Minibinder variants against a putative branched-chain amino acid ABC transporter ATP-binding protein

The site posed a problem of mixed chemistry: aromatic and aliphatic side chains lay among charged residues and exposed backbone groups, so a binder had to cover nonpolar surface without stranding polar atoms. The target was the ATP-binding protein of a putative branched-chain amino acid ABC transporter. All structures and changes in binding were computed rather than measured.

Target sequence: MTDLLTIENLRAGYGQAVVLPNMSLALPEGQVLALLGRNGTGKTTLINSIVGVTRRFQGKLALAGTDITSLRADQRARAGIGWVPQERNIFRSLTVEENMTAVAQPGPWTVERVYQMFPRLKERRNNFGNQLSGGEQQMLAIGRALTLNPKVLLLDEPTEGLAPIIVEELLAAIGTISRAGGLCSIIVEQHAQKLLALADRVVILERGTIVHDAPSSDLKADPAPLERHLGVSSAAAH

Starting minibinder: EEEEKEEKLEKLMKEIEELIEEAEEKGKKKFIYFLGLAYYILARNAKDGKISVEAVIDDIKEMIENEEEEEEE

In silico complex, binder last:
């Protein structure tokens, strides 16, 4: 398996504050990684460091064998880093369809394929982004990121604050994205159970370091690491 | 007509680059990513006139302005 994204000895944070003291992580092509941890453990900082919006004190990053360490965030976007931040940041002055066509690149993820995955967006295709519910905005943010046809897709707490029926729709869509192949993904969430079926691998962070890194099947069989590092009851396996 | 579109493209590219520099100076690096998305619009879709790059740039400026207000609070 060829690694699509590599991070080597990354020391990063904001201003003078170091959040990731020494992070190394490799993500093979086609892998879906669930990134877990309590708030403040560095999950968003790891995503932000891949996007290029943290201060890097040392370390290297590569995408598809190309060193991206010194690239600005605008250059990383063009190099194939797809990002759905927690704030979504859809273009409010554009319609649903325009948000996606604006950034569309050649590849398997077309606007029509996004509409097949999210029929609600097709119904709203002529609405402006600011006319959408939070769940619809999240669907649009994911759809926009997919039409870039990125090499890596980064989802920062994509289900947070959404109604359970919308969460189920988003998780089904993430499953569809995972099965399509051709890109790798990092999905940041606080709740592990719903992601175990979707992800190939689980990484748990504690104080900016990896304390668990194994196939997701290991946690299905033995959920003790979830309780140990996240404080989630083993009864959650129920 | 081709020259006018090319001059407009160059002007917008310069505006995006200036905004990237401004965002970096202000510590608003998140929005540099979205300015990178504006380059896609310039390179691929804006030539047929269907999508306003200016509207996208204005949306990004509004995102920056809203974050500054939150920091003051």
């Amino acid at each position: 398996m060829t690694d699509l994204l590599t991070i080597e000895n990354l020391r990063a944070g904001y201003g003078q504050a170091v959040v990731l003291p020494n992070m190394s992580l490799a993500l093979p092509e086609g892998q879906v990684l669930a990134l877990l941890g309590r708030n403040g453990t560095g999950k968003t900082t790891l995503i932000n460091s891949i996007v290029g919006v943290t201060r890097r004190f040392q370390g290297k990053l590569a995408l598809a064998g190309t060193d991206i360490t010194s690239l600005r965030a605008d250059q990383r976007a063009r190099a194939g880093i797809g990002w759905v931040p927690q704030e979504r940041n859809i273009f409010r002055s554009l319609t649903v369809e325009e948000n996606m066509t604006a950034v569309a690149q050649p590849g398997p993820w077309t606007v029509e394929r996004v509409y097949q995955m999210f029929p609600r967006l097709k119904e709203r295709r002529n609405n402006f982004g600011n006319q959408l519910s939070g769940g619809e905005q999240q669907m649009l943010a994911i759809g926009r990121a997919l039409t870039l046809n990125p090499k890596v897709l980064l989802l920062d707490e994509p289900t947070e604050g959404l109604a359970p029926i919308i969460v189920e729709e988003l998780l089904a869509a993430i499953g569809t994205i995972s099965r399509a192949g051709g890109l790798c993904s990092i999905i940041v969430e606080q709740h592990a159970q719903k992601l175990l079926a979707l992800a190939d691998r689980v990484v748990i962070l504690e104080r900016g370091t990896i304390v668990h890194d194994a196939p997701s099947s290991d946690l299905k069989a033995d959920p003790a690491p979830l309780e140990r590092h996240l404080g989630v009851s083993s009864a959650a396996a129920h | 007509e081709e020259e006018e579109k090319e001059e407009k493209l160059e002007k917008l590219m310069k505006e995006i680059e200036e905004l990237i520099e401004e965002a970096e100076e202000k510590g608003k690096k998140k929005f540099i990513y979205f300015l990178g998305l504006a380059y896609y619009i310039l390179a691929r879709n804006a030539k047929d006139g269907k999508i306003s790059v200016e509207a996208v740039i204005d949306d990004i400026k509004e995102m920056i302005e809203n974050e500054e207000e939150e920091e003051e609070e």

The 73-residue binder laid its second helix across the site, with the first helix beside target Arg72 and the third over target Phe91. Each variant was built on and compared with the parent, the best design so far.

Variant 1 put valine in place of Ile20, arginine in place of Asn45 and valine in place of Ile60, and predicted affinity decreased sharply. On helix 1, Val20 still reached target Arg72 but no longer Asp74; on helix 3, Val60 only grazed target Phe91. Arg45 found no lasting partner. Shortening both isoleucines probably loosened the fit.

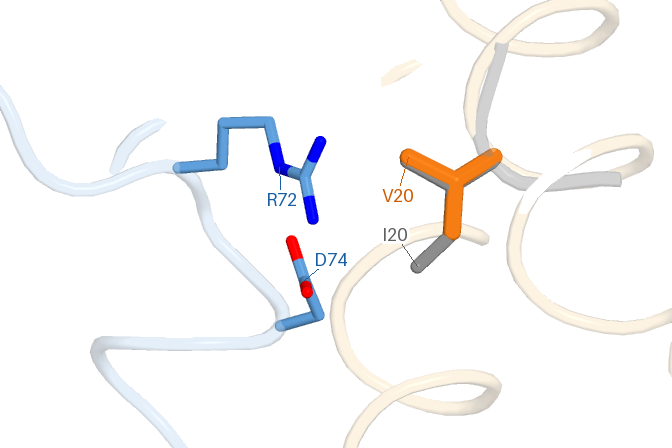
Valine in place of Ile20 near target Arg72 and Asp74, with the old side chain gray, the new one orange and target residues blue. These views use one predicted model apiece and draw its polar contacts as dashes; the text counts only contacts that most of the models share.

Variant 2, with threonine in place of Glu17 and arginine in place of Glu24, underperformed badly in silico. Thr17 gave up the salt bridge to target Arg72, while Arg24 brought a positive charge close to that same residue. Helix 1 had apparently traded attraction for repulsion.

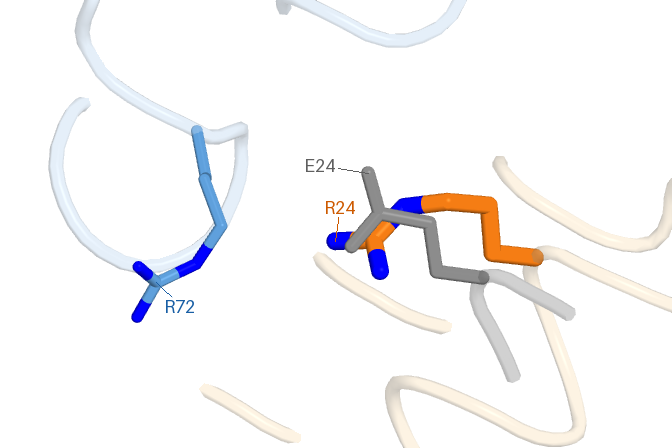
Arginine in place of Glu24, beside target Arg72.

Variant 3 carried arginine in place of Lys30 and glutamate in place of Ala43, and computed binding went up. Like the lysine, Arg30 touched target Trp83, formed a salt bridge with Glu87 and hydrogen-bonded to Asn89, but its packing shifted from Pro85 to Glu87. Farther along helix 2, Glu43 made a salt bridge to target Arg78 where alanine had offered no stable contact. Either mutation could have supplied the gain, and both were carried into the new parent.

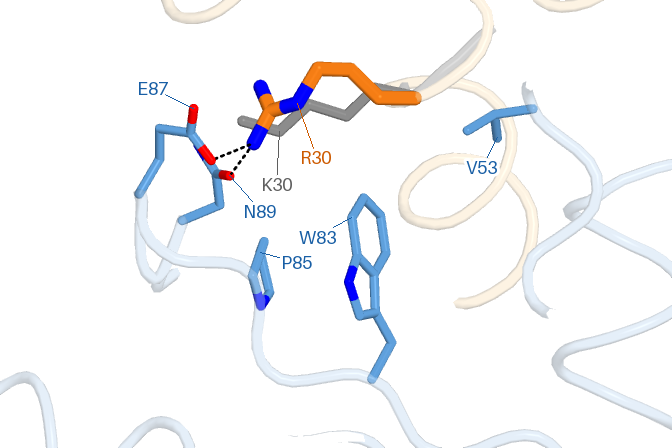
Arginine in place of Lys30, with target Trp83, Pro85, Glu87 and Asn89.

With alanine in place of Arg44 and arginine in place of Ile60, variant 4 was predicted to bind far worse. Ala44 could not keep the hydrogen bonds from helix 2 to the backbone of target Thr101 and Ala104. Arg60 gained hydrogen bonds to target Asn89 and the Ile90 backbone, but binder Arg30 lost its own to Asn89. The new bonds seemingly did not repay those removed.

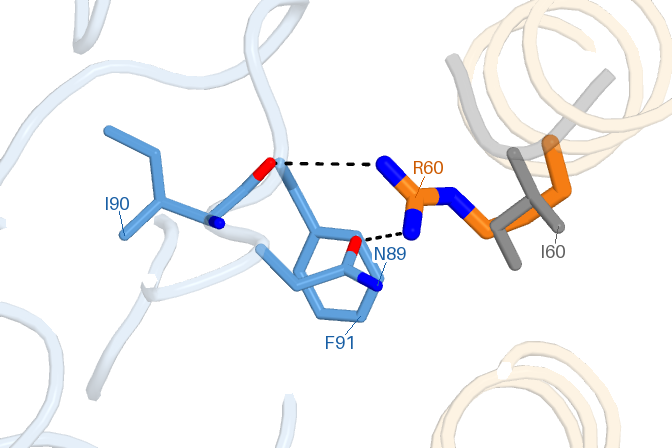
Arginine in place of Ile60, among target Asn89, Ile90 and Phe91.

Variant 5 had phenylalanine in place of Arg30, glutamine in place of Tyr33 and tryptophan in place of Met63; the predicted effect was strongly negative. From helix 2, Tyr33 had nestled among target Val51, Ala77 and Trp83 and hydrogen-bonded to the backbone of Ile81 and Trp83. Glutamine kept only the Trp83 packing, and Phe30 forfeited the salt bridge to target Glu87. Trp63 covered more of the target loop from Asn89 to Phe91, evidently without compensating.

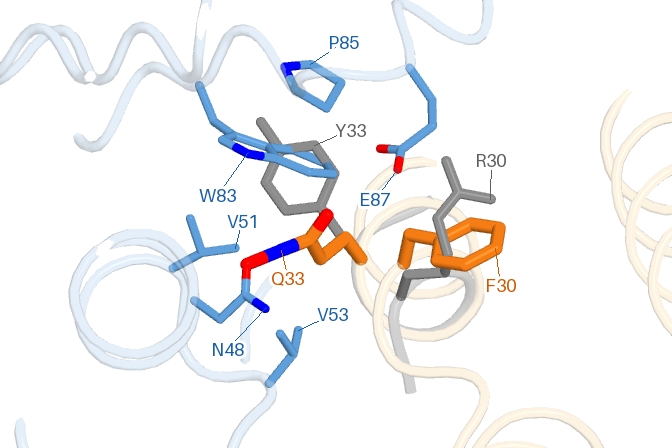
Glutamine in place of Tyr33 and phenylalanine in place of Arg30 near target Trp83 and Glu87, with the old binder laid onto the new pose.

Variant 6 placed leucine in place of Lys29 and tryptophan in place of Glu43, and computed binding went down. Early in helix 2, Leu29 retained target Val53 and added Tyr14. Trp43, however, lost the salt bridge to target Arg78 and found nothing in exchange, which may have outweighed the extra packing.

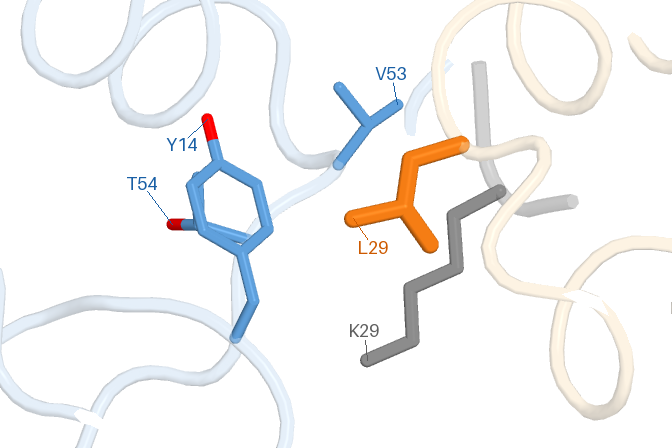
Leucine in place of Lys29, near target Tyr14, Val53 and Thr54.

Variant 7 combined glutamine in place of Tyr33, threonine in place of Asp59 and isoleucine in place of Met63. Predicted affinity decreased steeply. The binder could not be placed reliably, so its new contacts were unknown. In the parent, Tyr33 and Asp59 had both hydrogen-bonded to the target backbone, the aspartate reaching Arg92 and Ser93 from helix 3; altering both plausibly removed two anchors.

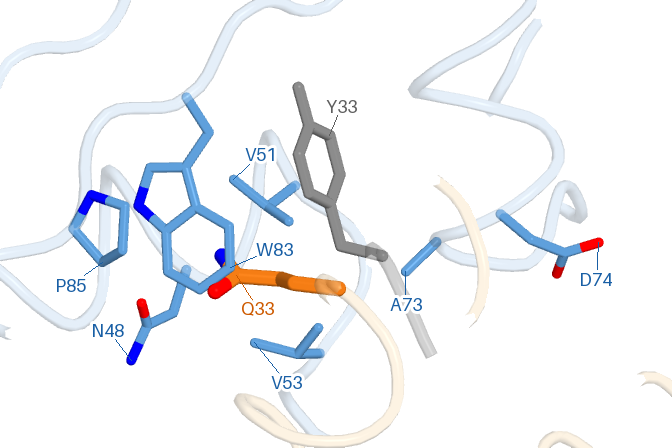
Glutamine in place of Tyr33 near target Val51 and Trp83, with the variant laid onto the parent's pose.

Variant 8, with lysine in place of Ile32, phenylalanine in place of Tyr33 and alanine in place of Gly36, was predicted to bind much worse. Phe33 kept a ring against target Ala77 and Trp83 but, lacking the hydroxyl, lost the backbone hydrogen bonds. Lys32 exchanged packing against target Ala73 and Asp74 for a position near positively charged Arg72, while Ala36 settled against Asp74. The missing hydroxyl and the repulsion were both plausible costs.

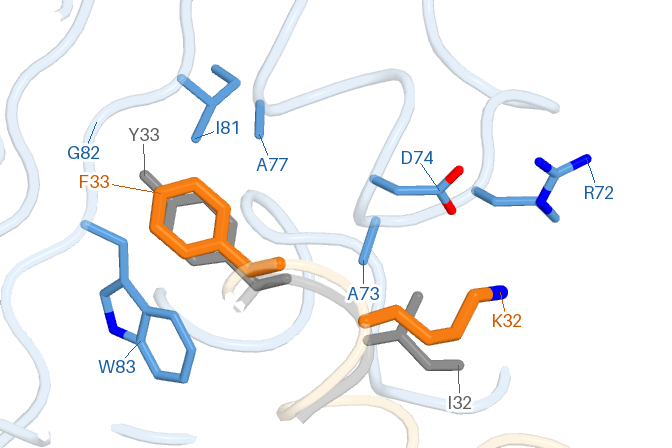
Phenylalanine in place of Tyr33 and lysine in place of Ile32, with target Arg72, Ala77, Ile81 and Trp83.

Tryptophan in place of Glu17, valine in place of Phe34 and methionine in place of Leu37 gave variant 9, which underperformed in silico. Trp17 lay against target Arg72 without the former salt bridge. In the middle of helix 2, Val34 met target Phe91 but abandoned the surface of Trp83, Pro85 and Asn89 that the ring had covered. Met37 kept target Phe91 and traded Leu148 for Val103 and Arg144, apparently too little to offset the losses.

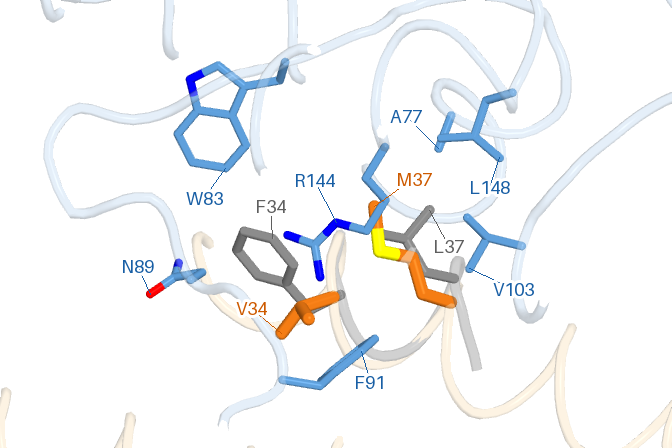
Methionine in place of Leu37 and valine in place of Phe34, with target Trp83, Phe91, Val103 and Leu148.

For variant 10, with aspartate in place of Tyr40, phenylalanine in place of Ile51 and asparagine in place of Asp59, the predicted effect was negative. Asp40 hardly reached target Arg78 and Gln105 and lost Leu148. In the binder's loop, Phe51 retained target Ala102 but not Leu94 or Glu98. Because Asn59 preserved the aspartate's hydrogen bonds, lost packing seemed the likelier cause.

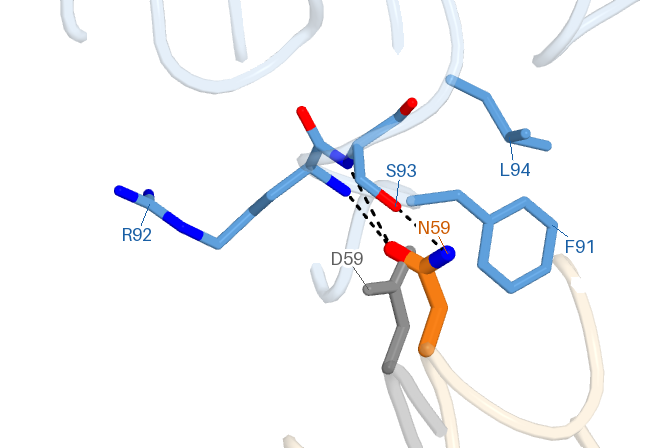
Asparagine in place of Asp59, beside target Phe91, Arg92 and Ser93.

Variant 11 introduced methionine in place of Phe31, valine in place of Leu37 and arginine in place of Tyr39, and predicted affinity decreased. Met31, like the phenylalanine, merely brushed target Asn89. The shorter Val37 held target Phe91 but lost Leu148. Arg39 formed a salt bridge with target Asp74 yet also approached Arg72, so repulsion may have eroded the benefit of the pairing.

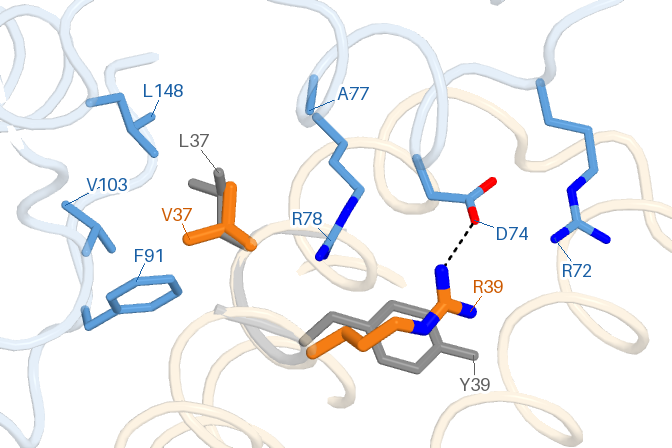
Valine in place of Leu37 and arginine in place of Tyr39, with target Arg72, Asp74, Phe91 and Leu148.

Variant 12 had lysine in place of Arg30, lysine in place of Phe34 and serine in place of Ala55. Computed binding went down sharply. Lys30 kept the salt bridge to target Glu87 but not the hydrogen bond to Asn89, and Ser55 stayed at the fringe. Lys34 hydrogen-bonded to the backbone of target Ile90 but left Trp83 and Pro85, suggesting that a charged chain was a poor substitute for the ring.

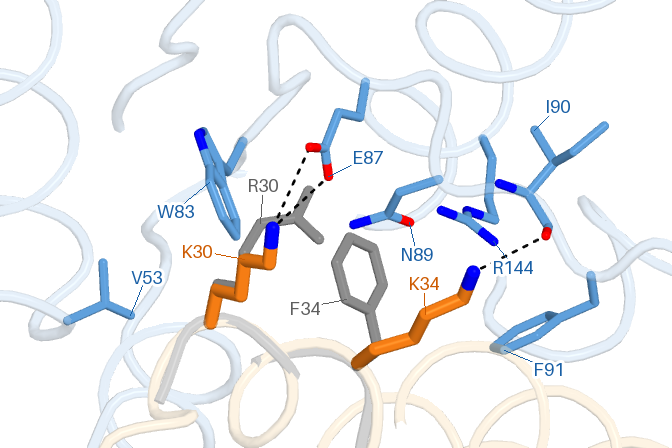
Lysine in place of both Phe34 and Arg30, with target Trp83, Glu87, Asn89 and Ile90.

With histidine in place of Ile32, aspartate in place of Glu43 and tyrosine in place of Asp59, variant 13 underperformed by a wide margin in silico. His32 lost target Asp74. Asp43 kept its charge but not the salt bridge to target Arg78, presumably because it was too short. Tyr59 spread over target Ile90, Phe91 and Arg92 and bonded to the Ile90 backbone, at the expense of the hydrogen bonds to Arg92 and Ser93.

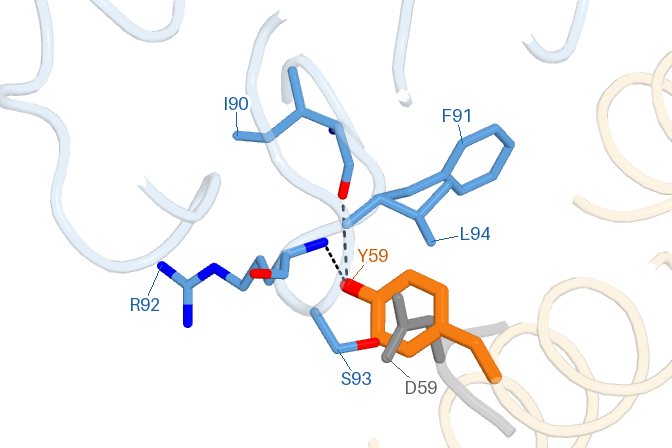
Tyrosine in place of Asp59, along target Ile90 to Leu94.

Variant 14 carried leucine in place of Tyr39, valine in place of Ile41 and glutamine in place of Glu73, and was predicted to bind better. Leu39 only skimmed target Asp74 and Arg78, Val41 rested against target Ala102 as isoleucine had, and the binder's terminal residue remained without a partner. The contacts did not explain the gain. This variant became the parent.

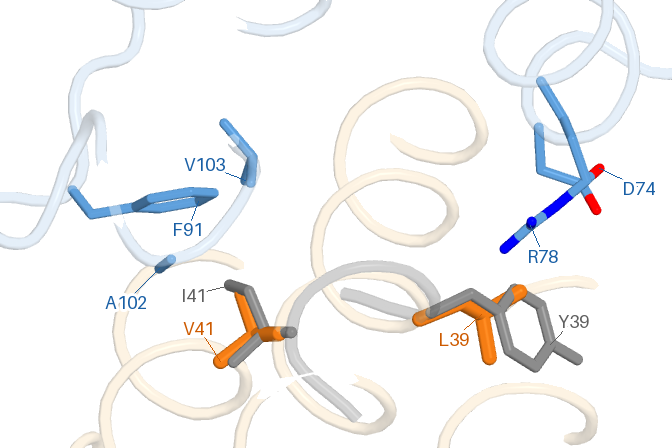
Valine in place of Ile41 and leucine in place of Tyr39, near target Asp74, Arg78 and Ala102.

Variant 15, with valine in place of Ala23 and isoleucine in place of Val41, left predicted affinity essentially unchanged. Position 23 stayed clear of the interface. Ile41 reached target Val103 as well as Ala102, while contacts elsewhere were both gained and lost. Either branched residue seemed acceptable at position 41, and the parent was retained.

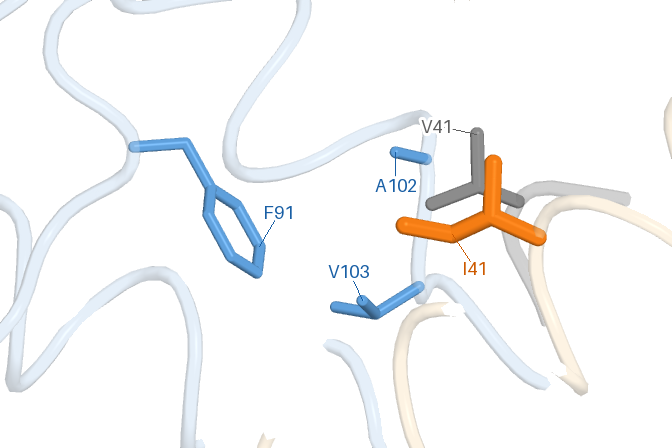
Isoleucine in place of Val41, with target Phe91, Ala102 and Val103.

In variant 16, arginine in place of Ile32, glutamine in place of Tyr33 and glutamine in place of Met63 had a strongly negative predicted effect. No dependable arrangement of the complex emerged. In the parent, Ile32 had covered target Ala73 and Asp74, Met63 had covered target Asn89 and Phe91, and Tyr33 had held the target strand around Trp83. Flexible polar side chains may have weakened all three patches.

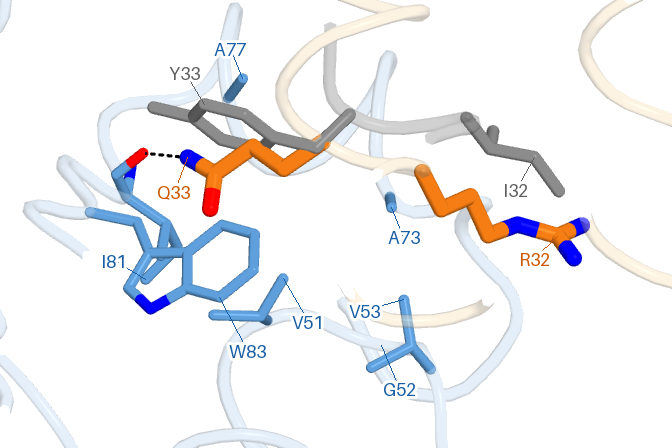
Glutamine in place of Tyr33 and arginine in place of Ile32, with target Val51, Ala73, Ala77 and Trp83.

Variant 17 put lysine in place of Ile20 and leucine in place of Val56, and computed binding went down. Lys20 formed a salt bridge with target Asp74 but brought its charge near Arg72, where isoleucine had simply packed. On helix 3, Leu56 kept target Phe91 and lost Leu94. Repulsion, a poorer fit or both could have been responsible.

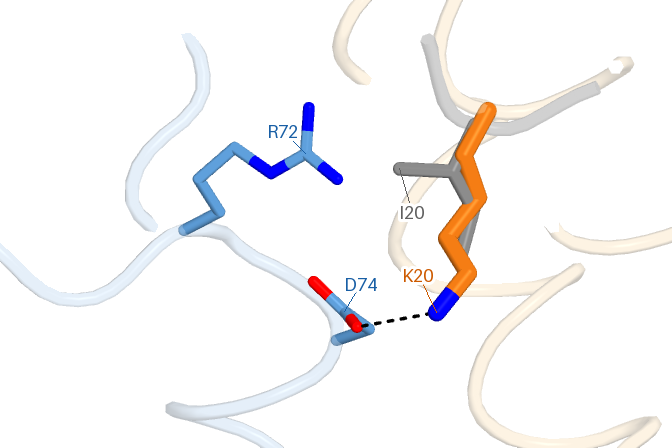
Lysine in place of Ile20, beside target Arg72 and Asp74.

The best design overall was variant 14, which was predicted to bind better than the start and had a confidently modelled interface. It inherited Arg30 and Glu43 from variant 3 and added Leu39, Val41 and Gln73.

Final minibinder: EEEEKEEKLEKLMKEIEELIEEAEEKGKKRFIYFLGLALYVLERNAKDGKISVEAVIDDIKEMIENEEEEEEQ

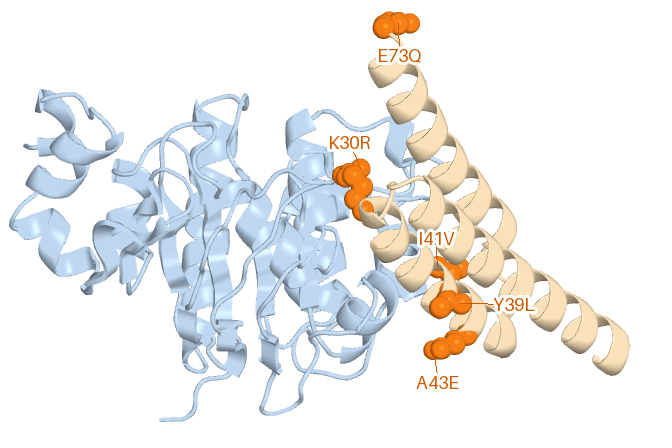
The whole final complex, with the target pale blue, the binder pale orange and side chains that differ from the start as orange spheres.

The predictions favored a binder centered on helix 2. Position 33 called for tyrosine, with a ring to meet target Trp83 and a hydroxyl to bond to the backbone; every variant replacing it fared far worse, although always alongside other mutations. Aromatic residues at 34 and 40, leucine at 37 and valine or isoleucine at 41 filled out that face. Around it, the predictions favored isoleucine at 20, 32, 51 and 60 and valine at 56, the last two covering target Phe91.

The preferred polar residues were arginine at 30 for target Glu87, glutamate at 43 for target Arg78, arginine at 44 for the target backbone at Thr101, and aspartate at 59 for target Arg92 and Ser93. Since no mutation was tested alone, these assignments remained inferences. The predictions argued against shortening the side chains at 20, 37, 43 or 60, removing the central aromatic rings, and placing positive charge near target Arg72, even where it could pair with neighboring Asp74.